# Designing a minibinder for a Verrucomicrobiae FHA domain

The target is an FHA domain-containing protein from a Verrucomicrobiae bacterium.

Target sequence: MALLIYKDTGGRYFDFIVPSKPFTIGRSTMADVSIPDDERMSRVHCEIRREGGHYYIRDLDSKNGTWVNQERIKKSQIKFGDKIKVGHTILAFDS

Starting minibinder: MSLEEVIRKVFRETGQRYELRKEGDTYVVRAPLFIRYVRWNPEDPDSLVASFERPGNLTPEQRELRIRLRDFIVRRIVEELGANYDLD

All structures and binding changes here are computed, coming from a model's assessment of each variant's interface rather than from measurements.

## The fourth strand and the tail

Round 1 makes the edits E53K+R54V on the binder's fourth strand. E53 rests against the target's R12 and F14, while R54 lies along the target's Y13 and shares a backbone hydrogen bond with it. The pair ranks worse than the starting design, which remains the parent sequence. V54 keeps the Y13 contacts, but K53 puts a positive charge beside the target's R12. Repulsion is a plausible cause, though the two edits cannot be separated.

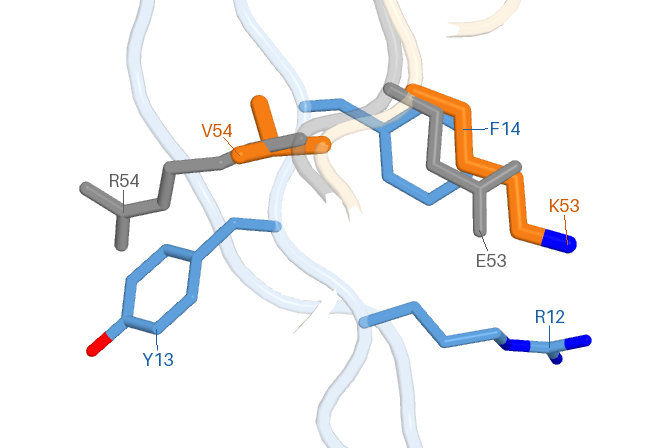
E53K+R54V beside the target's R12, Y13 and F14, with old side chains in gray, new ones in orange and target residues in blue. Each close-up shows one of several predicted models, with close polar atoms joined by dashes; the text goes by what most predictions agree on, which may be fewer bonds.

Round 2 tries N84P in the loop that forms the binder's tail, where N84 makes a backbone hydrogen bond with the target's S20. The edit is predicted to be beneficial and joins the parent sequence. P84 keeps that bond, adds hydrogen bonding from its backbone to S20 and leans on the target's K21, although the binder's D86 lets go of S20. Proline restricts backbone motion, so it may hold the tail in a shape that suits this target loop.

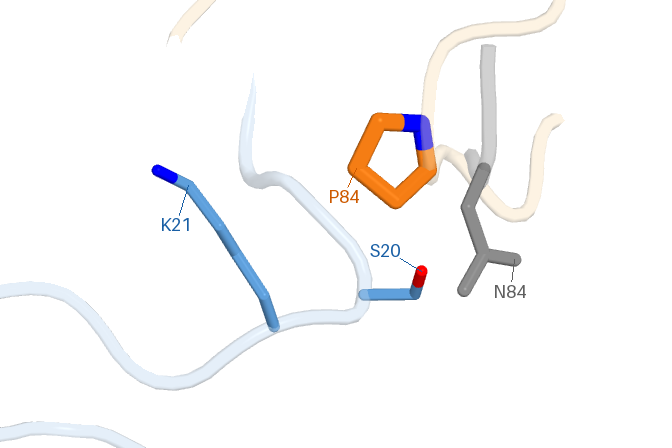
N84P with the target's S20 and K21.

## The helices and their neighboring strands

In round 3, L3F changes a residue of the binder's first helix that has no stable contact with the target. The variant underperforms in silico and is dropped. F3 makes no lasting contact either, so the interface offers no explanation.

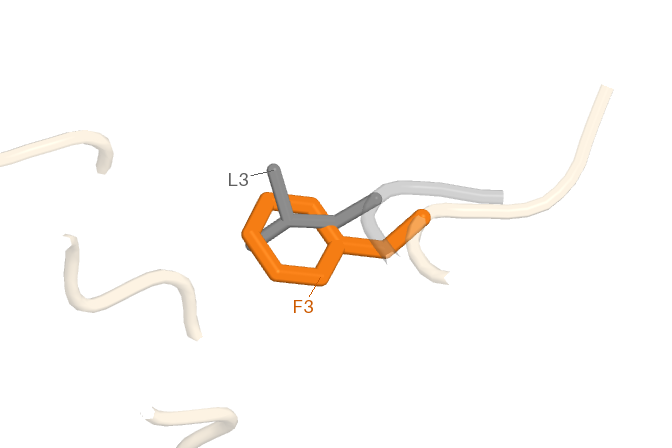
L3F, with no target residue near enough to be drawn.

Round 4 combines R39H+D71S. R39, on the binder's third strand, hydrogen bonds to the backbone of the target's A31 and D32, and D71, on the second helix, sits against the target's M1. This variant ranks far worse. H39 has no steady partner, S71 only grazes M1, and the binder's L87 comes away from M1 as well. Shorter side chains seem to loosen two separate regions, and either could be responsible.

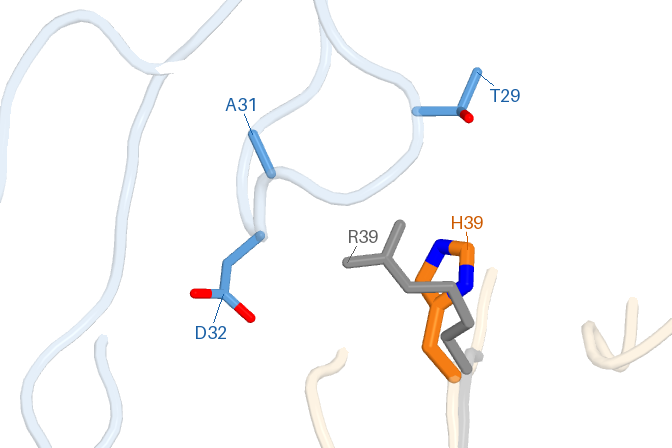
R39H near the target's T29, A31 and D32.

Round 5 tests R70Q alone. From the second helix, R70 forms a salt bridge with the target's D15 and lies against its L3 and I17. The edit is predicted to be strongly deleterious. Q70 holds none of these contacts, and the binder's D71 and L87 both lose M1. Arginine probably does two jobs here: its long stem covers hydrophobic residues while its charged tip pairs with the aspartate. Glutamine is shorter and uncharged.

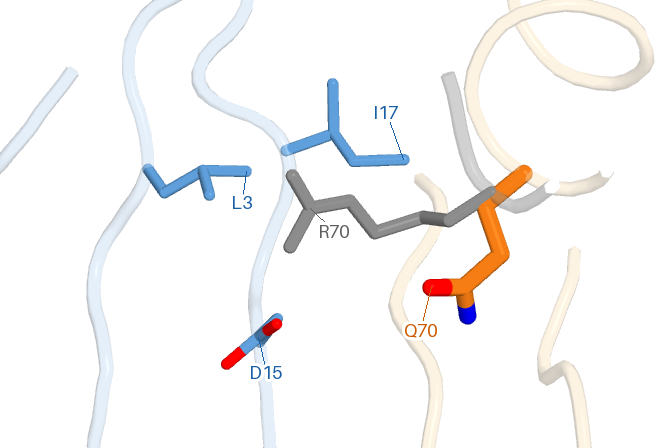
R70Q with the target's L3, D15 and I17.

Round 6 returns to the fourth strand with R54Y. In the current parent sequence, R54 has a salt bridge to the target's D15 as well as its Y13 contacts. The variant underperforms by a wide margin in silico. Y54 still pairs with Y13 and touches D15, but the salt bridge is gone and the binder shifts, pulling its V49 off the target's F16 and D32. The lost charge, the bulky ring or both may unsettle the strand.

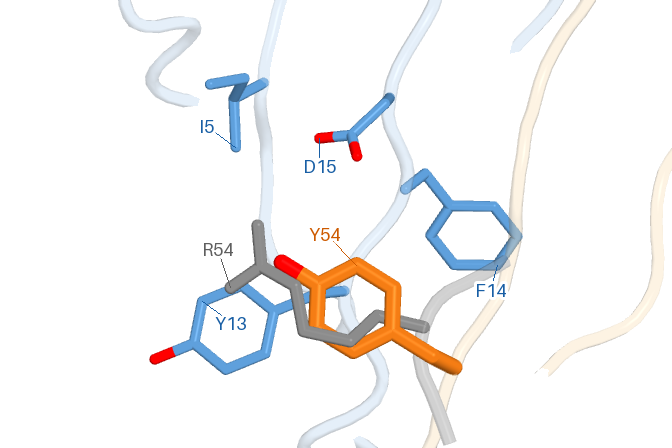
R54Y among the target's I5, Y13, F14 and D15.

Round 7 brings A50V+R70H. The binder's A50 makes a backbone hydrogen bond with the target's I17, and R70 spans L3, D15 and I17. The combination ranks far worse, and the model cannot place the binder with confidence, so there are no new contacts to read. Given round 5, losing the arginine is the likelier cause, but the valine's own effect is unknown.

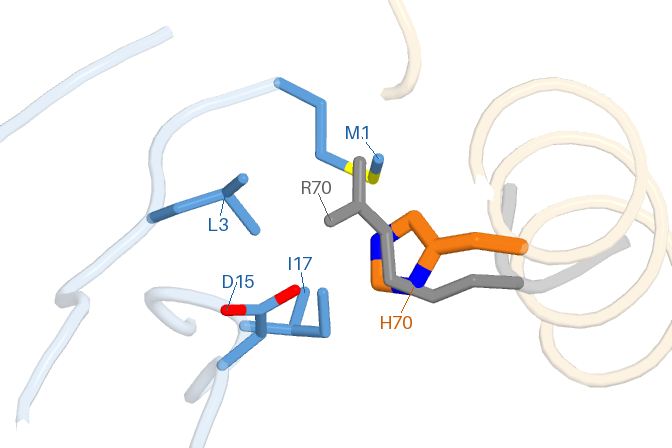
R70H with the target's M1, L3, D15 and I17.

Round 8 pairs R39N+F52Y. R39 reaches the backbone of the target's A31 and D32, while F52, on the fourth strand, bonds to the backbone of D15 and rests its ring on I17. Together the edits are predicted to be harmful. Y52 preserves the phenylalanine's contacts, whereas N39 finds no stable partner. As in round 4, a shorter residue at 39 seems unable to reach, though the added hydroxyl at 52 could also carry a cost.

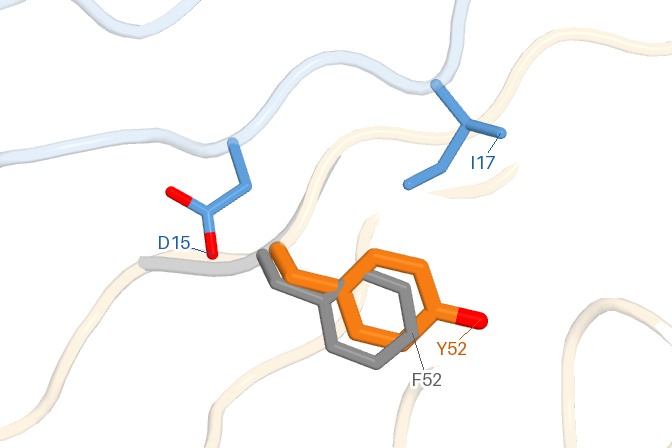
F52Y beside the target's D15 and I17.

Round 9 introduces F11M+A50I. F11, in the binder's first helix, has no steady target contact, and A50 meets the target's I17 only through the backbone. The variant outperforms the parent sequence in silico, and both edits are carried forward. I50 keeps the hydrogen bond and adds side-chain packing on I17, while the neighboring S51 settles against the target's F16. Isoleucine favors strands and offers more hydrophobic surface than alanine, which makes it the natural explanation. M11 stays clear of the target, but an effect through the binder's fold cannot be excluded.

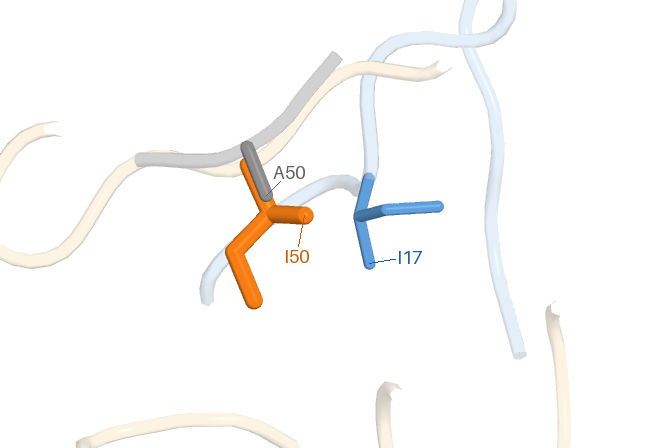
A50I next to the target's I17.

## Along the target's Y13 to K21, and around M1

Round 10 makes E53Q+Y85N. E53 now has a salt bridge with the target's R12 and also touches F14. In the tail, Y85 covers the target's I17, V18 and P19, and its backbone hydrogen bonds to S20. The pair ranks worse. Q53 stays in place without the salt bridge, N85 has no lasting contact, and P84 loses its backbone pairing with S20. Both the missing charge and the missing ring could plausibly weaken predicted binding.

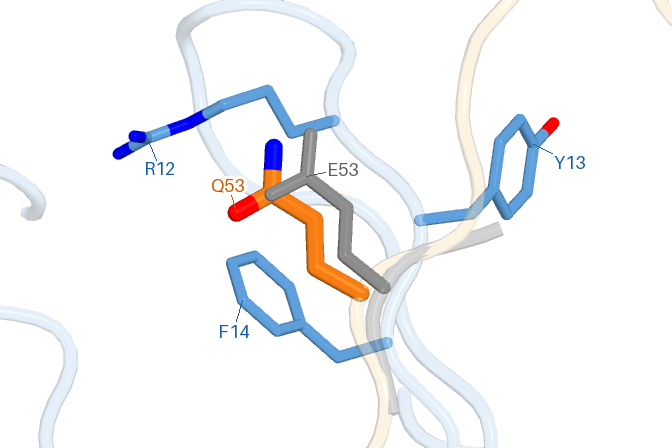
E53Q with the target's R12, Y13 and F14.

Round 11 tries R54K+D71Q, changing the binder's arginine that contacts the target's Y13 and D15 and the aspartate that rests on M1. The result is predicted to be neutral, and the parent sequence stands. K54 keeps the Y13 contacts but shows no salt bridge, and Q71 merely brushes M1. This suggests that neither that particular bridge nor close packing by residue 71 is essential.

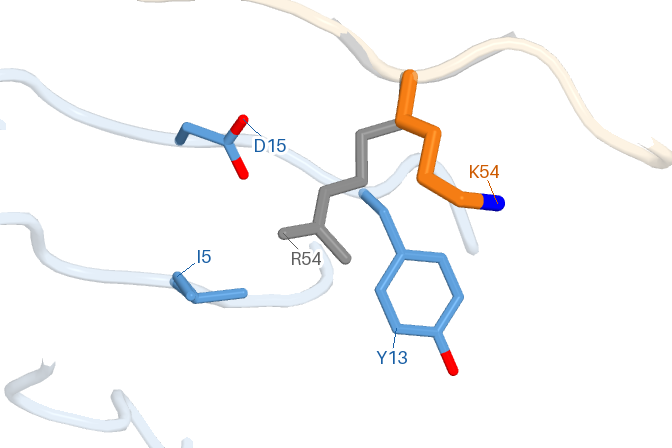
R54K near the target's I5, Y13 and D15.

Round 12 applies R54Y+D88Y. R54 again starts from its contacts with the target's Y13 and D15, and D88, at the tip of the tail, hardly reaches M1. The edits are predicted to be very harmful. Y88 is no better engaged. Y54 hydrogen bonds to D15, yet the binder's R66 loses its salt bridge there and V49 again leaves the target's F16. Since tyrosine also fared badly alone, and lysine was tolerated without a salt bridge, a poor fit for the ring seems likelier than the loss of one ion pair.

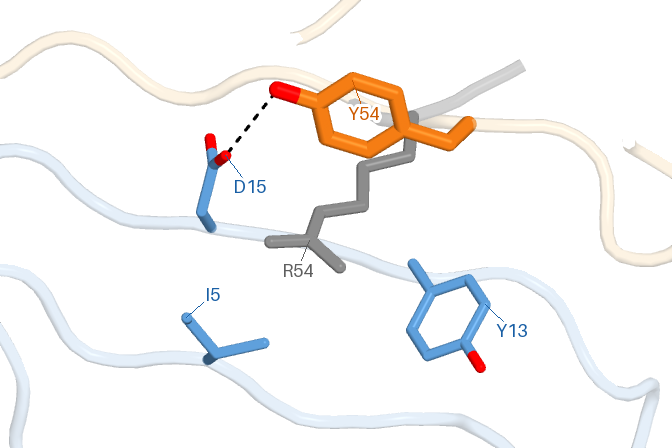
R54Y with the target's I5, Y13 and D15.

Round 13 combines F52S+V74E. Both original residues lie against the target's I17, and V74, on the second helix, also touches M1. This variant ranks far worse. S52 keeps its backbone bond with D15 but no longer reaches I17, while E74 stays on I17 and loses M1. Removing a ring and bringing a charge onto a hydrophobic patch are both likely to be costly, and their shares cannot be separated.

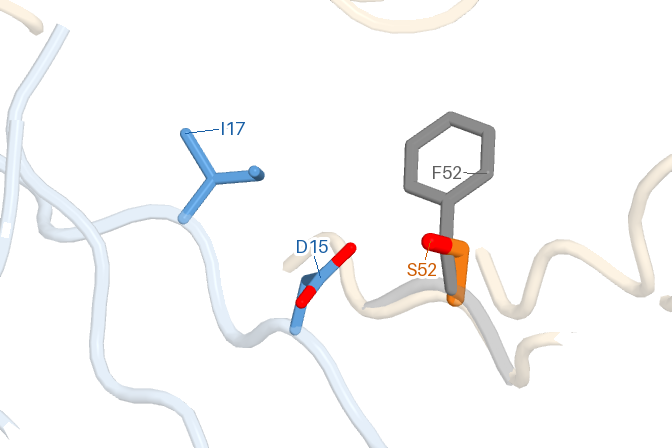
F52S beside the target's D15 and I17.

In round 14, L48F+L87A changes two binder loop residues. L48 just skims the target's K21, and L87 packs against its M1. The pair underperforms badly in silico. F48 remains marginal, and A87 is out of contact. The tail may have lost a hydrophobic anchor, though the larger residue at 48 could also disturb the binder itself.

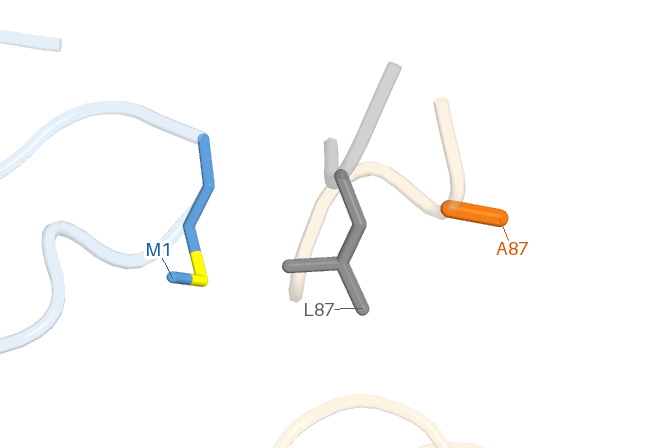
L87A with the target's M1.

## Around the target's D15 and the interface rim

Round 15 tests R36K+R66Y. R36, on the binder's third strand, has no stable target contact, and R66, on the second helix, forms a salt bridge with the target's D15. The variant ranks better and becomes the parent sequence. K36 remains out of contact, while Y66 hydrogen bonds to D15. The binder's R54 and R70 already supply positive charge there, so a neutral donor may relieve crowding among like charges. That is an inference, and K36 may contribute too.

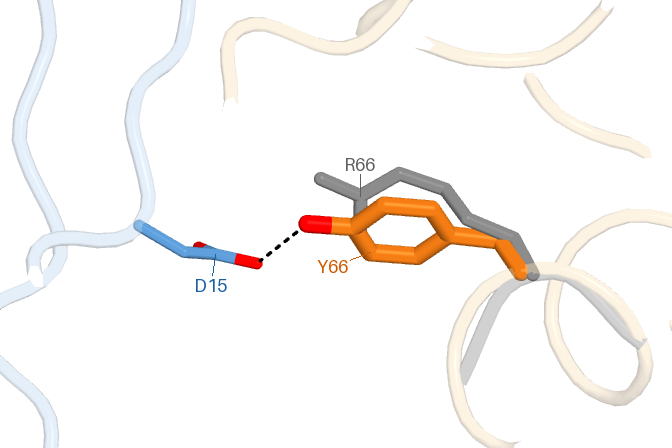
R66Y next to the target's D15.

Round 16 makes the single edit D71N, where the binder's aspartate sits on the target's M1. It is predicted to be harmless but brings no gain, so it is not kept. N71 packs in much the same way, suggesting that the negative charge matters little.

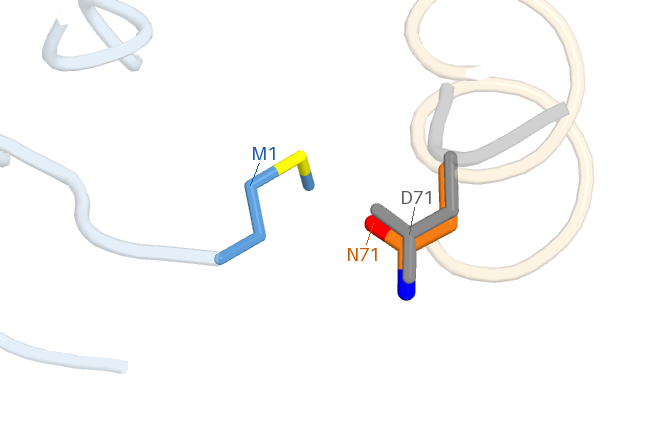
D71N with the target's M1.

Round 17 isolates R54K. The arginine pairs with the target's Y13, lies against Y13 and D15, and forms a salt bridge with D15. The variant ranks about level with the parent sequence, which is retained. K54 reproduces all of these contacts, so either long, flexible, positive side chain appears to fit.

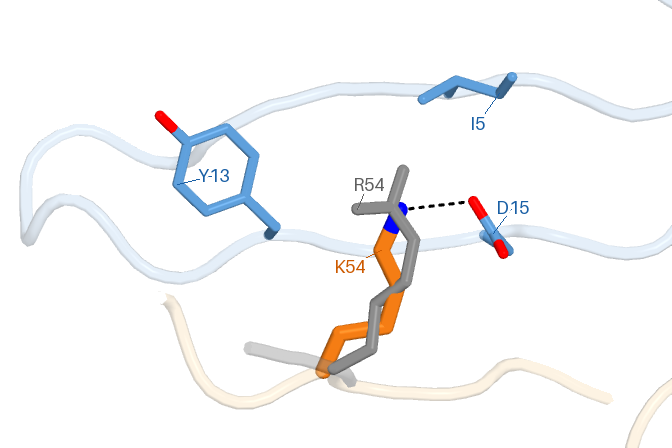
R54K among the target's I5, Y13 and D15.

Round 18 brings Y37P+D46G. Y37, on the binder's third strand, lightly touches the target's R12 and F14, and D46, in a loop, makes a salt bridge with K21. The combination is predicted to be strongly deleterious. P37 has no steady contact, and G46 offers K21 a backbone hydrogen bond in place of the bridge. The lost charge may matter, as may damage to the binder's sheet, since proline lacks the backbone NH used in strand pairing.

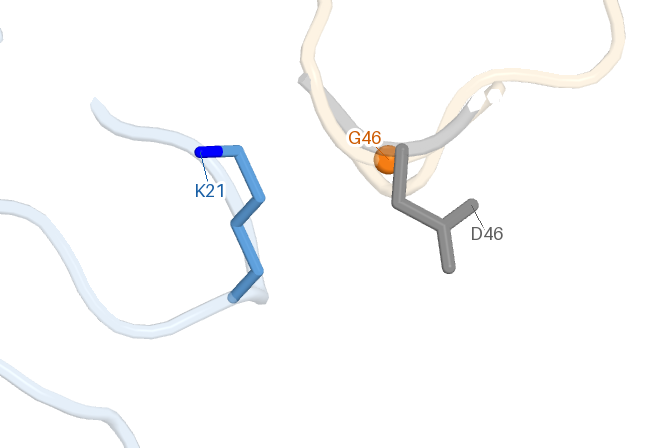
D46G beside the target's K21.

Round 19 tries S51K+R54K on the fourth strand, where S51 touches the target's F16 and R54 contacts Y13 and D15. The pair is predicted to be neutral and is not adopted. K54 again stands in for arginine, and K51 stretches across both F14 and F16. The extra contact brings no evident benefit.

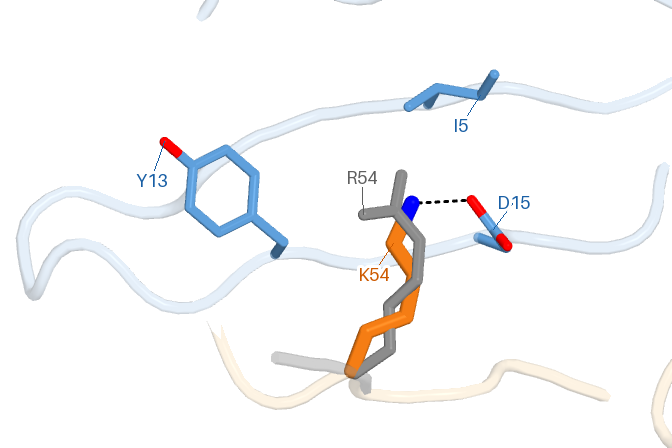
R54K with the target's I5, Y13 and D15.

## What this target wants

The best design overall comes from round 15 and carries F11M+R36K+A50I+R66Y+N84P. It ranks far better than the starting design, with a confidently predicted interface.

Final minibinder: MSLEEVIRKVMRETGQRYELRKEGDTYVVRAPLFIKYVRWNPEDPDSLVISFERPGNLTPEQRELYIRLRDFIVRRIVEELGAPYDLD

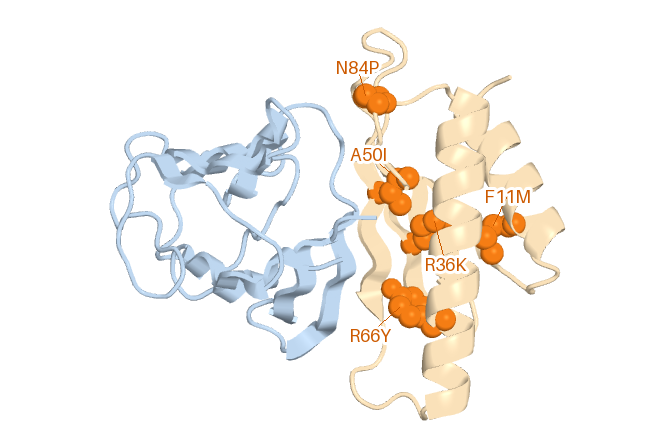
The final complex, with the target in pale blue, the binder in pale orange and side chains that differ from the start as orange spheres.

The predictions favor a binder strand whose residues 50, 52 and 54 pair through the backbone with the target's I17, D15 and Y13. They also favor hydrophobic cover for the target's I17 and M1, supplied by the binder's I50, F52, V74, Y85 and L87. Variants with small or polar replacements at 52, 74, 85 or 87 all rank worse, though each comes from a paired edit.

Around the target's D15, the favored binder residues are arginine at 70, arginine or lysine at 54, and probably tyrosine at 66. Proline at 84 suits the target's S20 and K21. Paired edits also give tentative support to an acidic residue at 53 facing the target's R12, another at 46 facing K21, and a long arginine at 39 reaching the A31 backbone. Binder positions 51 and 71 look more forgiving.

The clearest things to avoid are giving up the binder's R70 and placing tyrosine at 54. The predictions also caution against positive charge at 53, proline in the third strand and phenylalanine at binder position 3, even though that last site has no steady contact with the target.